The target was the RNA polymerase-binding transcription factor DksA from Buchnera aphidicola subsp. Acyrthosiphon pisum.

Target sequence: MEKEKNKKTSSLNVLSIAGLQPYQKKIDEEYMNKDQILHFYKILETWKTQLQDEINHTLLYIQDNATNFPDPIDRATQEEEFSLDLRNRDRSRKLIKKIEITLKKIKEKDFGYCNSCSVEIGIRRLEARPTADLCIDCKTLAEIREKQMTG

Starting minibinder sequence: GNGPPTPAEIVRIQRTFRDARFKLAENRDARLNARIADIRARAIRLFHTGEDPALLLRLIAELERLIAQ

Folding the sequences together gives this model.
Amino acid sequence: MEKEKNKKTSSLNVLSIAGLQPYQKKIDEEYMNKDQILHFYKILETWKTQLQDEINHTLLYIQDNATNFPDPIDRATQEEEFSLDLRNRDRSRKLIKKIEITLKKIKEKDFGYCNSCSVEIGIRRLEARPTADLCIDCKTLAEIREKQMTG
Amino acid sequence: GNGPPTPAEIVRIQRTFRDARFKLAENRDARLNARIADIRARAIRLFHTGEDPALLLRLIAELERLIAQ
């Protein structure tokens, strides 16, 4: 039943990828303490590793198949599939770069805080989007400004 | 000025918010921390709403002074 909801919200459910349950807050615990940081570190590292493995598998597949299709019709169909796979690989590389920036913030004790106003982003928002770098208020302002600049 | 913050002022505001957070985490003087937290909360509210840019910059200047203590 829950599978249908996850198909529409994002391309990945990062908790499912990491095999983790939502973080259960303890009474009076500090924001981004050792347990919370470990939770997000596991999410980010598992997600990064999966994306890297997907990129490597796609690259090996393309190399092998480029040499094995002599029929022009089969080659044209395969090249269309490869073009889609290459675009997906580029998207994954960009996401890996965002994950690496986010992991650096954990190292610098800056993870989980808005880049603009330094307010807590929040555990639930970060579980949905672990690379988020703005709180809700600053994200909304940034989106409004982008629309005004393109209008 | 009463106009929106300039890009340079926005960078200063954002840096000051980050420095205040680290000061609150590091500092043990409860009275100083209470004052920093109060002014920070007021400044963040003004930053989000865009109200009263002149007051926002005055609050930022006070945060900078308190962080330096």

All structures and effects on binding described here were computed, and none was measured.

## Variant 1

Phe17Leu/Arg18Leu gave a far poorer predicted binder than the starting design, which remained the parent. On the binder's first helix, Phe17 had packed against target Cys117, and Arg18 had formed a salt bridge with target Asp110. The variant could not be placed reliably on the target. Leucine offers neither an aromatic ring nor a positive charge, so either loss could have mattered.

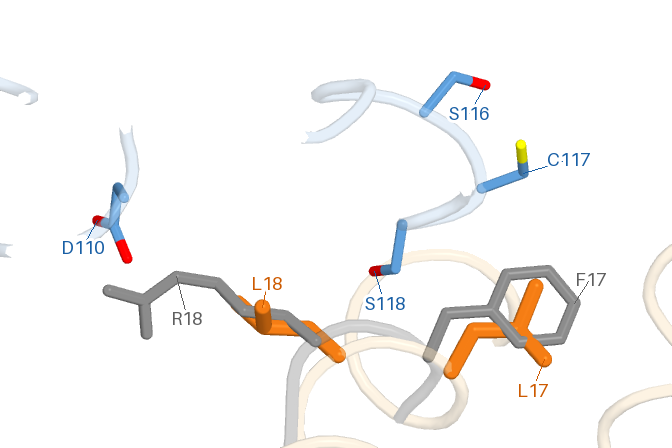
Phe17Leu/Arg18Leu, with old side chains in gray, new ones in orange, and target Asp110, Ser116, Cys117 and Ser118 in blue. Throughout, dashed lines are the polar contacts of just the one model drawn; the text goes by what most predictions agree on, which may be fewer bonds.

## Variant 2

Asn27Ser left predicted binding essentially unchanged and was not kept. This binder loop position made no lasting contact with the target as either asparagine or serine, which probably explained why the two polar side chains were interchangeable.

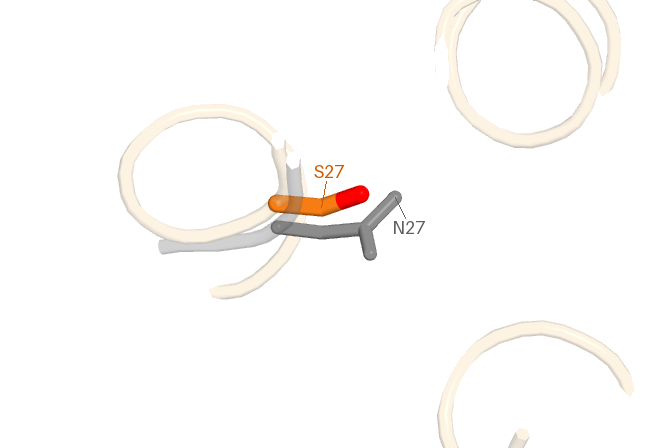
Asn27Ser, with no target residue near enough to be drawn.

## Variant 3

Phe17Ser/Arg18His/Ile44Val was strongly disfavored by the calculation. It removed the ring lying against target Cys117, replaced the charged partner of target Asp110 with a shorter, mostly neutral histidine, and trimmed the second-helix side chain touching target Val119. No dependable pose emerged, and the three effects could not be separated.

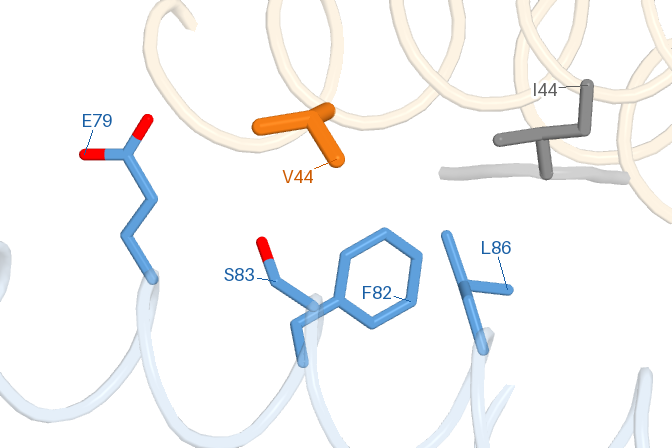
Ile44Val, with the parent overlaid on the variant's pose, near target Glu79, Phe82, Ser83 and Leu86.

## Variant 4

With Phe17Ile/Phe22Trp/His48Tyr, predicted binding was greatly reduced. In the parent, Phe17 rested on target Cys117 and His48 on target Asp137, while Phe22 only grazed target Glu108, Lys109 and Asp110. A branched side chain at 17 or bulkier rings at 22 and 48 may have fitted badly, but the variant's placement was too uncertain to tell.

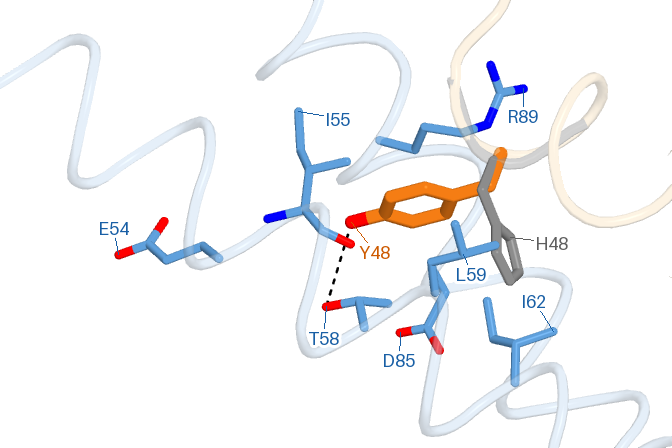
His48Tyr, with the parent overlaid on the variant's pose, among target residues including Glu54, Thr58, Asp85 and Arg89.

## Variant 5

Ile44Met/Phe47Met was a much poorer predicted binder. These neighbors on the binder's second helix had packed against target Val119 and Cys117, respectively, and the variant had no well-defined binding mode. Methionine is also hydrophobic but is more flexible, suggesting that shape mattered at one or both positions.

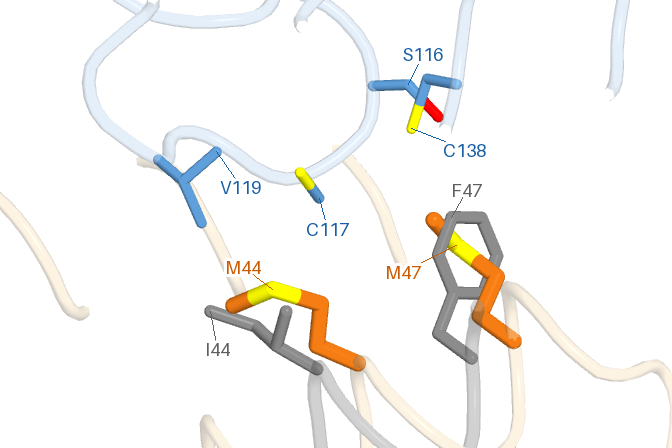
Ile44Met/Phe47Met beside target Ser116, Cys117, Val119 and Cys138.

## Variant 6

Arg21Phe/Arg40Tyr sharply reduced predicted binding. Binder Arg21 had engaged the target through a salt bridge to Asp110, packing against Tyr113 and a hydrogen bond to Ser118. From the second helix, binder Arg40 had hydrogen-bonded to the backbone of that same serine. The aromatic replacements lacked arginine's charge and flexible reach, a plausible reason why no convincing complex was found.

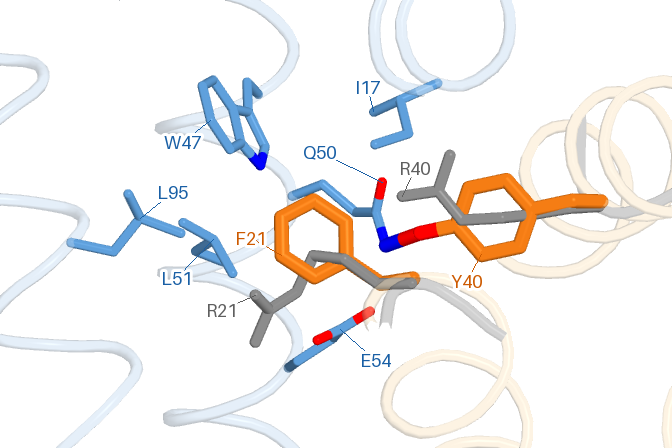
Arg21Phe/Arg40Tyr, with the parent overlaid on the variant's pose, near target residues including Trp47, Gln50, Leu51 and Glu54.

## Variant 7

The calculation heavily disfavored Arg21Ser/Ile44Leu. Serine was presumably too short to replace binder Arg21 against target Asp110, Tyr113 and Ser118, and it carried no charge. Leucine also shifted the branch point of the side chain that had met target Val119. Without a trustworthy pose, the new contacts were unknown.

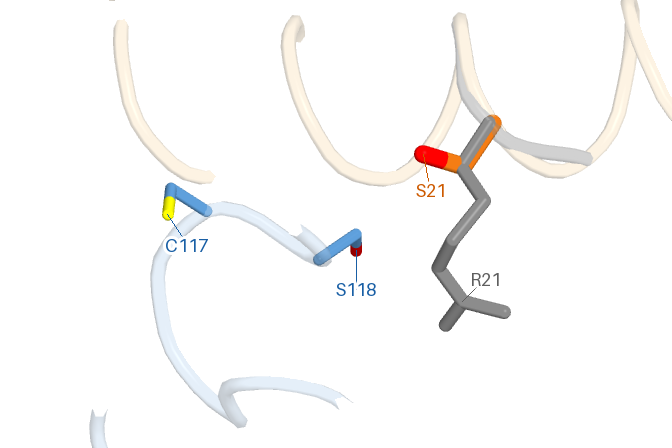
Arg21Ser, with the parent overlaid on the variant's pose, beside target Cys117 and Ser118.

## Variant 8

Phe17Leu/Arg18Asn/Ile44Phe produced a far poorer predicted binder. The partner of target Cys117 became smaller, that of target Asp110 lost its charge, and that of target Val119 grew bulkier. Like the earlier variants lacking binder Arg18, this one could not be positioned with confidence, although all of them had also changed binder Phe17.

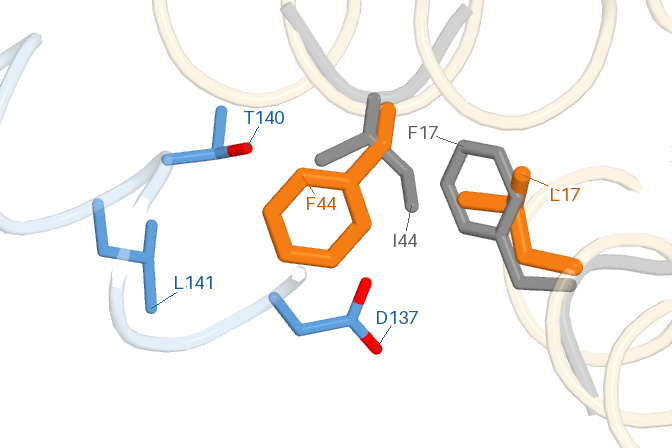
Phe17Leu/Ile44Phe, with the parent overlaid on the variant's pose, near target Asp137, Thr140 and Leu141.

## Variant 9

For Arg21Ser/Arg40Tyr, predicted binding was greatly reduced. Both binder arginines that had converged on target Ser118 were gone, and the pose was unreliable. A small polar residue at 21 fared as badly as the large hydrophobic one in variant 6, consistent with a need for arginine, but the shared Arg40Tyr could also have explained both results.

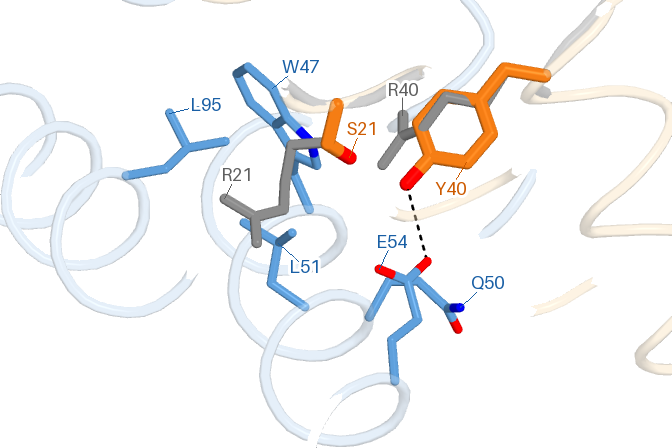
Arg21Ser/Arg40Tyr, with the parent overlaid on the variant's pose, near target Trp47, Gln50, Leu51, Glu54 and Leu95.

## Variant 10

Ile44Ala alone made a much poorer predicted binder. Isoleucine had packed against target Val119, whereas alanine made no persistent contact. Binder Arg21 and Arg40 also lost their hydrogen bonds to target Ser118, and binder Phe47 lost its packing against target Cys117. The target serine gained a backbone hydrogen bond with binder Arg18 and packing from Arg21, but these did not compensate. The bulk of Ile44 therefore appeared to support the surrounding interface as well as its own contact.

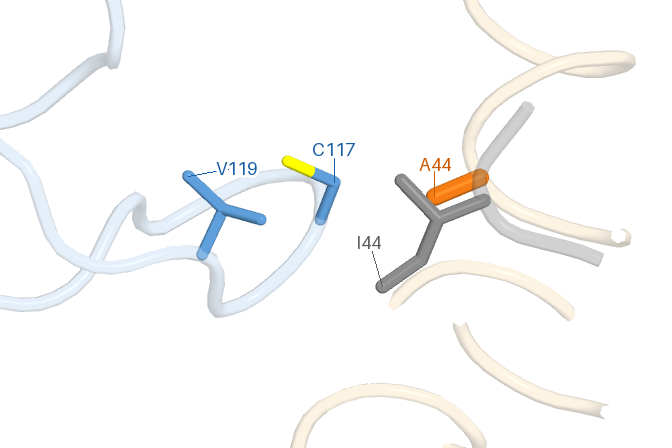
Ile44Ala beside target Cys117 and Val119.

## Variant 11

Gln14Phe/Arg21Ile/Phe22Asn was strongly disfavored by the calculation. Binder Gln14 had packed against and hydrogen-bonded to target Ser116, binder Arg21 had reached target Asp110, Tyr113 and Ser118, and binder Phe22 had been peripheral. Replacing two hydrogen-bonding side chains with hydrocarbons probably suited this polar loop poorly, though there was no credible pose to confirm it.

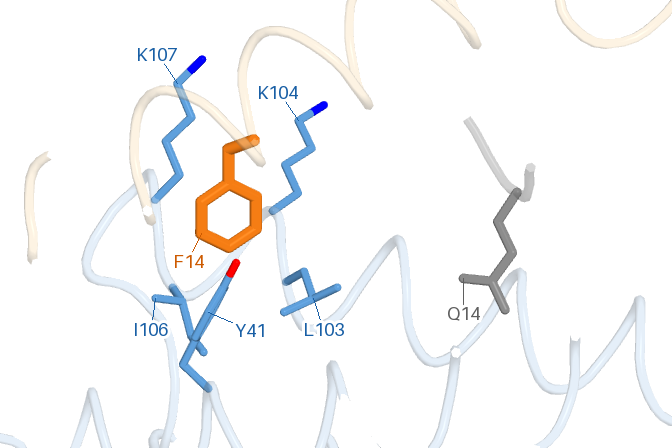
Gln14Phe, with the parent overlaid on the variant's pose, near target Tyr41, Leu103, Lys104, Ile106 and Lys107.

## Variant 12

With Phe17Leu/Phe22His, predicted binding was about the same, and the starting design stayed the parent. Binder Leu17 preserved the packing against target Cys117. Where phenylalanine had only brushed the surface, binder His22 lay against target Lys109 and hydrogen-bonded to target Asp110. The tolerance of leucine here pointed to Arg18Leu as the likelier problem in variant 1, although His22 might have offset a cost at position 17.

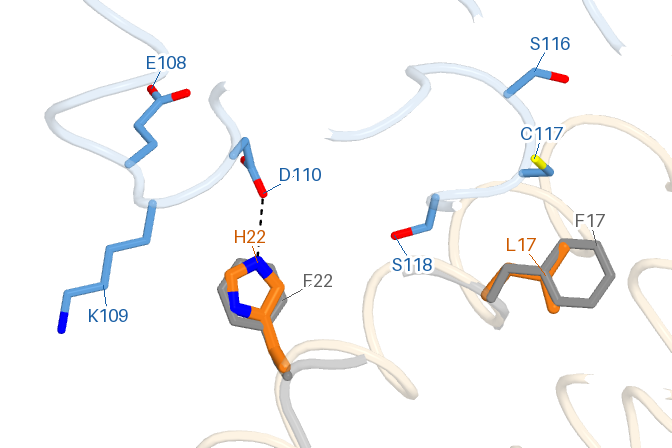
Phe17Leu/Phe22His beside target Glu108 to Asp110 and Ser116 to Ser118.

## Variant 13

Ile10Glu improved predicted binding, and this variant became the parent. Isoleucine, early in the binder's first helix, had made no stable contact with the target, while glutamate formed a salt bridge with target Arg145. Elsewhere, binder Phe47 gained packing against target Cys138, and binder Gln14 lost its hydrogen bond to target Ser116. The gain most likely came from extending the interface with a complementary charge pair.

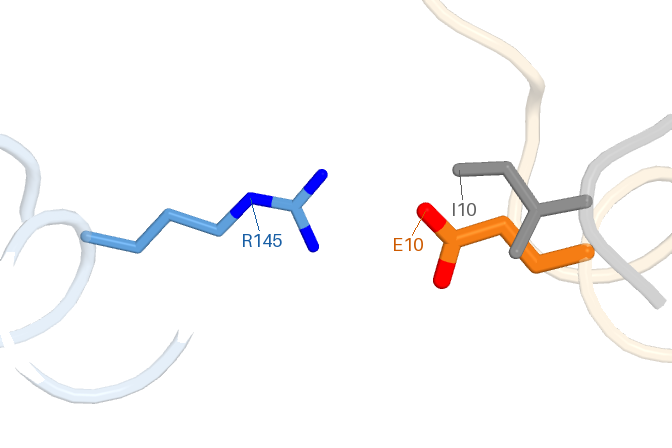
Ile10Glu beside target Arg145.

## Variant 14

Gly3Pro/Phe22His was slightly favored by the calculation, and both mutations were carried forward. In the parent, Phe22 now lay against target Lys109 and Asp110. Histidine kept the lysine contact and used its polar ring to hydrogen-bond to the aspartate. Binder loop position 3 had no lasting target contact before or after, though proline may have stiffened the chain. The small gain could not be assigned to either mutation.

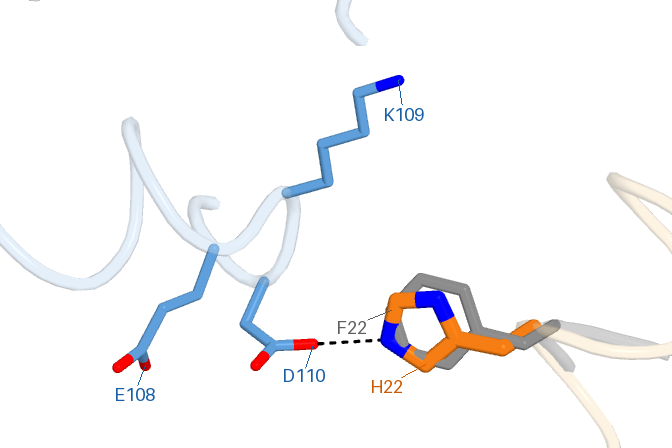
Phe22His beside target Glu108, Lys109 and Asp110.

## Variant 15

Phe47Tyr/Leu55Glu/Ala68Pro was a slightly better predicted binder and became the parent. Binder Tyr47 packed against target Ser116, Cys117 and Cys138 just as phenylalanine had, so the site seemed to have room for a hydroxyl on the ring. Binder positions 55, in the third helix, and 68, in the terminal loop, had no consistent target contacts in either design. The contacts did not explain the improvement.

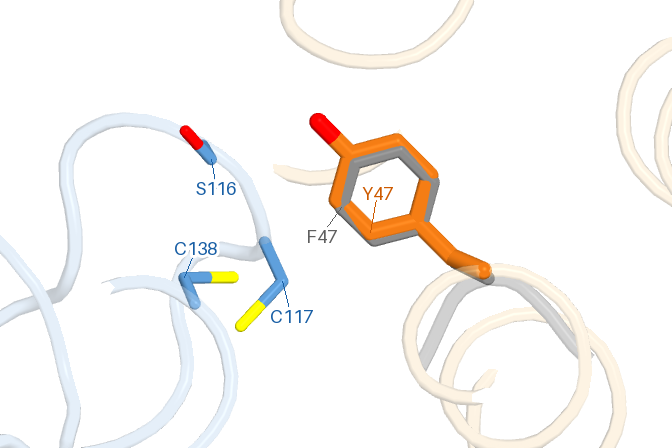
Phe47Tyr beside target Ser116, Cys117 and Cys138.

## Variant 16

Phe17Leu/Arg40Trp/Ala61Arg greatly reduced predicted binding and was dropped. The variant's position on the target was uncertain. Leucine had maintained the contact with target Cys117 in variant 12, and binder Ala61, in the third helix, had no regular target partner. This made Arg40Trp the leading suspect, since it put a rigid ring in place of the hydrogen-bond donor to the target Ser118 backbone, but it was not tested alone.

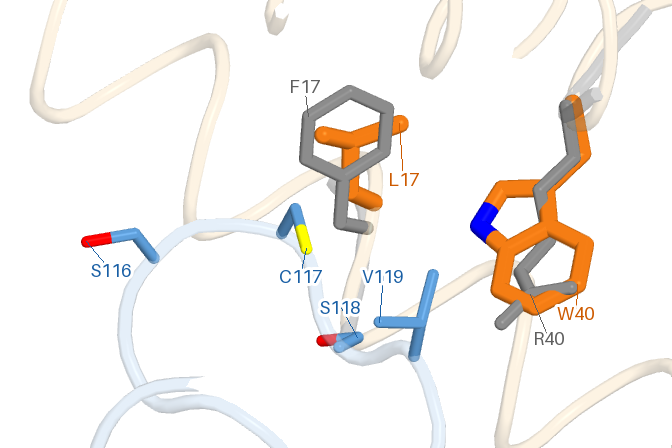
Phe17Leu/Arg40Trp beside target Ser116, Cys117, Ser118 and Val119.

## Variant 17

His22Phe left predicted binding roughly unchanged, so the parent kept histidine. The restored phenylalanine still lay against target Lys109 but could not hydrogen-bond to target Asp110. That bond apparently contributed little in this background, a further reason not to credit it with the gain in variant 14.

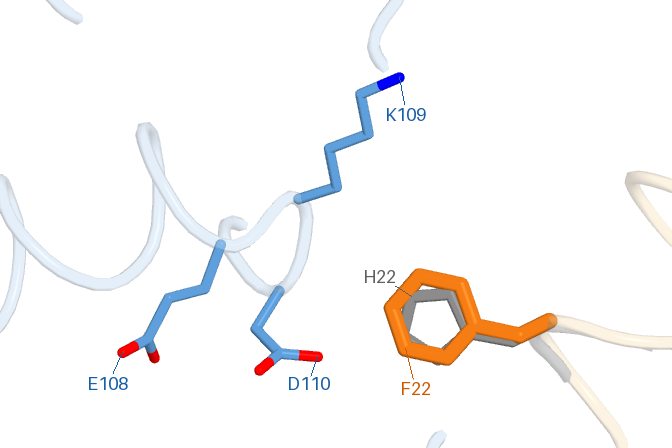
His22Phe beside target Glu108, Lys109 and Asp110.

## Variant 18

Phe17Ser on its own was heavily disfavored by the calculation and was discarded. With a small polar side chain replacing the ring against target Cys117, no reliable complex was obtained. Taken with the leucine tolerated in variant 12, this suggested that binder position 17 needed hydrophobic bulk, though not necessarily a ring. The same mutation may have been enough to account for variant 3.

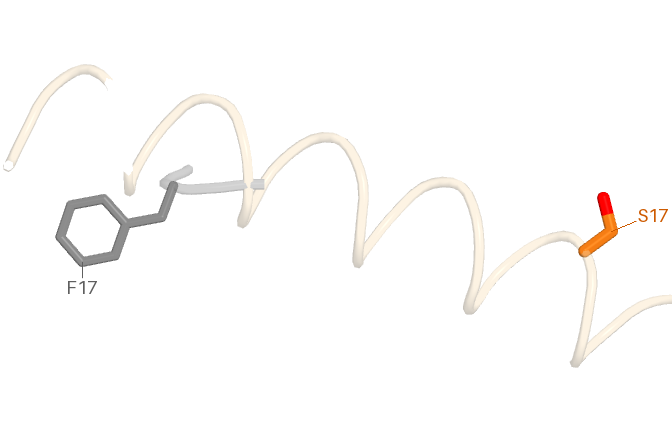
Phe17Ser, with the parent overlaid on the variant's pose and no target residue near enough to be drawn.

## Final design

The best design was variant 15, carrying Gly3Pro/Ile10Glu/Phe22His/Phe47Tyr/Leu55Glu/Ala68Pro. It was a far better predicted binder than the starting design, and its interface was modelled with confidence.

Final sequence: GNPPPTPAEEVRIQRTFRDARHKLAENRDARLNARIADIRARAIRLYHTGEDPAELLRLIAELERLIPQ

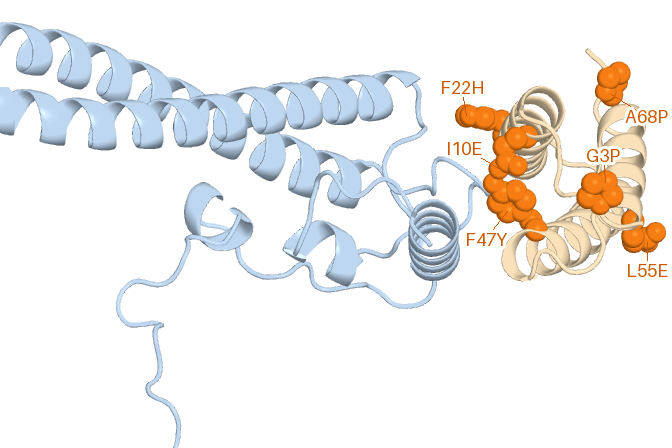
The whole final complex, with the target in pale blue, the binder in pale orange, and side chains that differ from the start as orange spheres.

## What the predictions favored

The predictions favored a binder that covered the target loop from Ser116 to Val119 with well-fitted hydrophobic side chains from two helices. The clearest cases were binder Phe17 on target Cys117 and binder Ile44 on target Val119, where serine and alanine, respectively, were each very costly alone. Binder position 47 accepted phenylalanine or tyrosine against target Ser116, Cys117 and Cys138. Binder Gln14 and His48 added packing against target Ser116 and target Cys117 and Asp137, respectively, but their contributions were not isolated.

Around this patch, the calculation favored complementary charges and hydrogen bonds. Glutamate at binder position 10, opposite target Arg145, was the only single mutation that improved predicted binding. Binder Arg18 and Arg21 paired with target Asp110, and binder Arg40 reached the backbone of target Ser118. Every variant lacking one of these arginines was a far poorer predicted binder, although each also carried other mutations. Binder position 22, beside target Lys109, took histidine or phenylalanine about equally.

The changes to avoid, by these predictions, were cutting positions 17 or 44 down to small side chains, making 44 and 47 both methionine and, less certainly, replacing the three interface arginines with uncharged residues.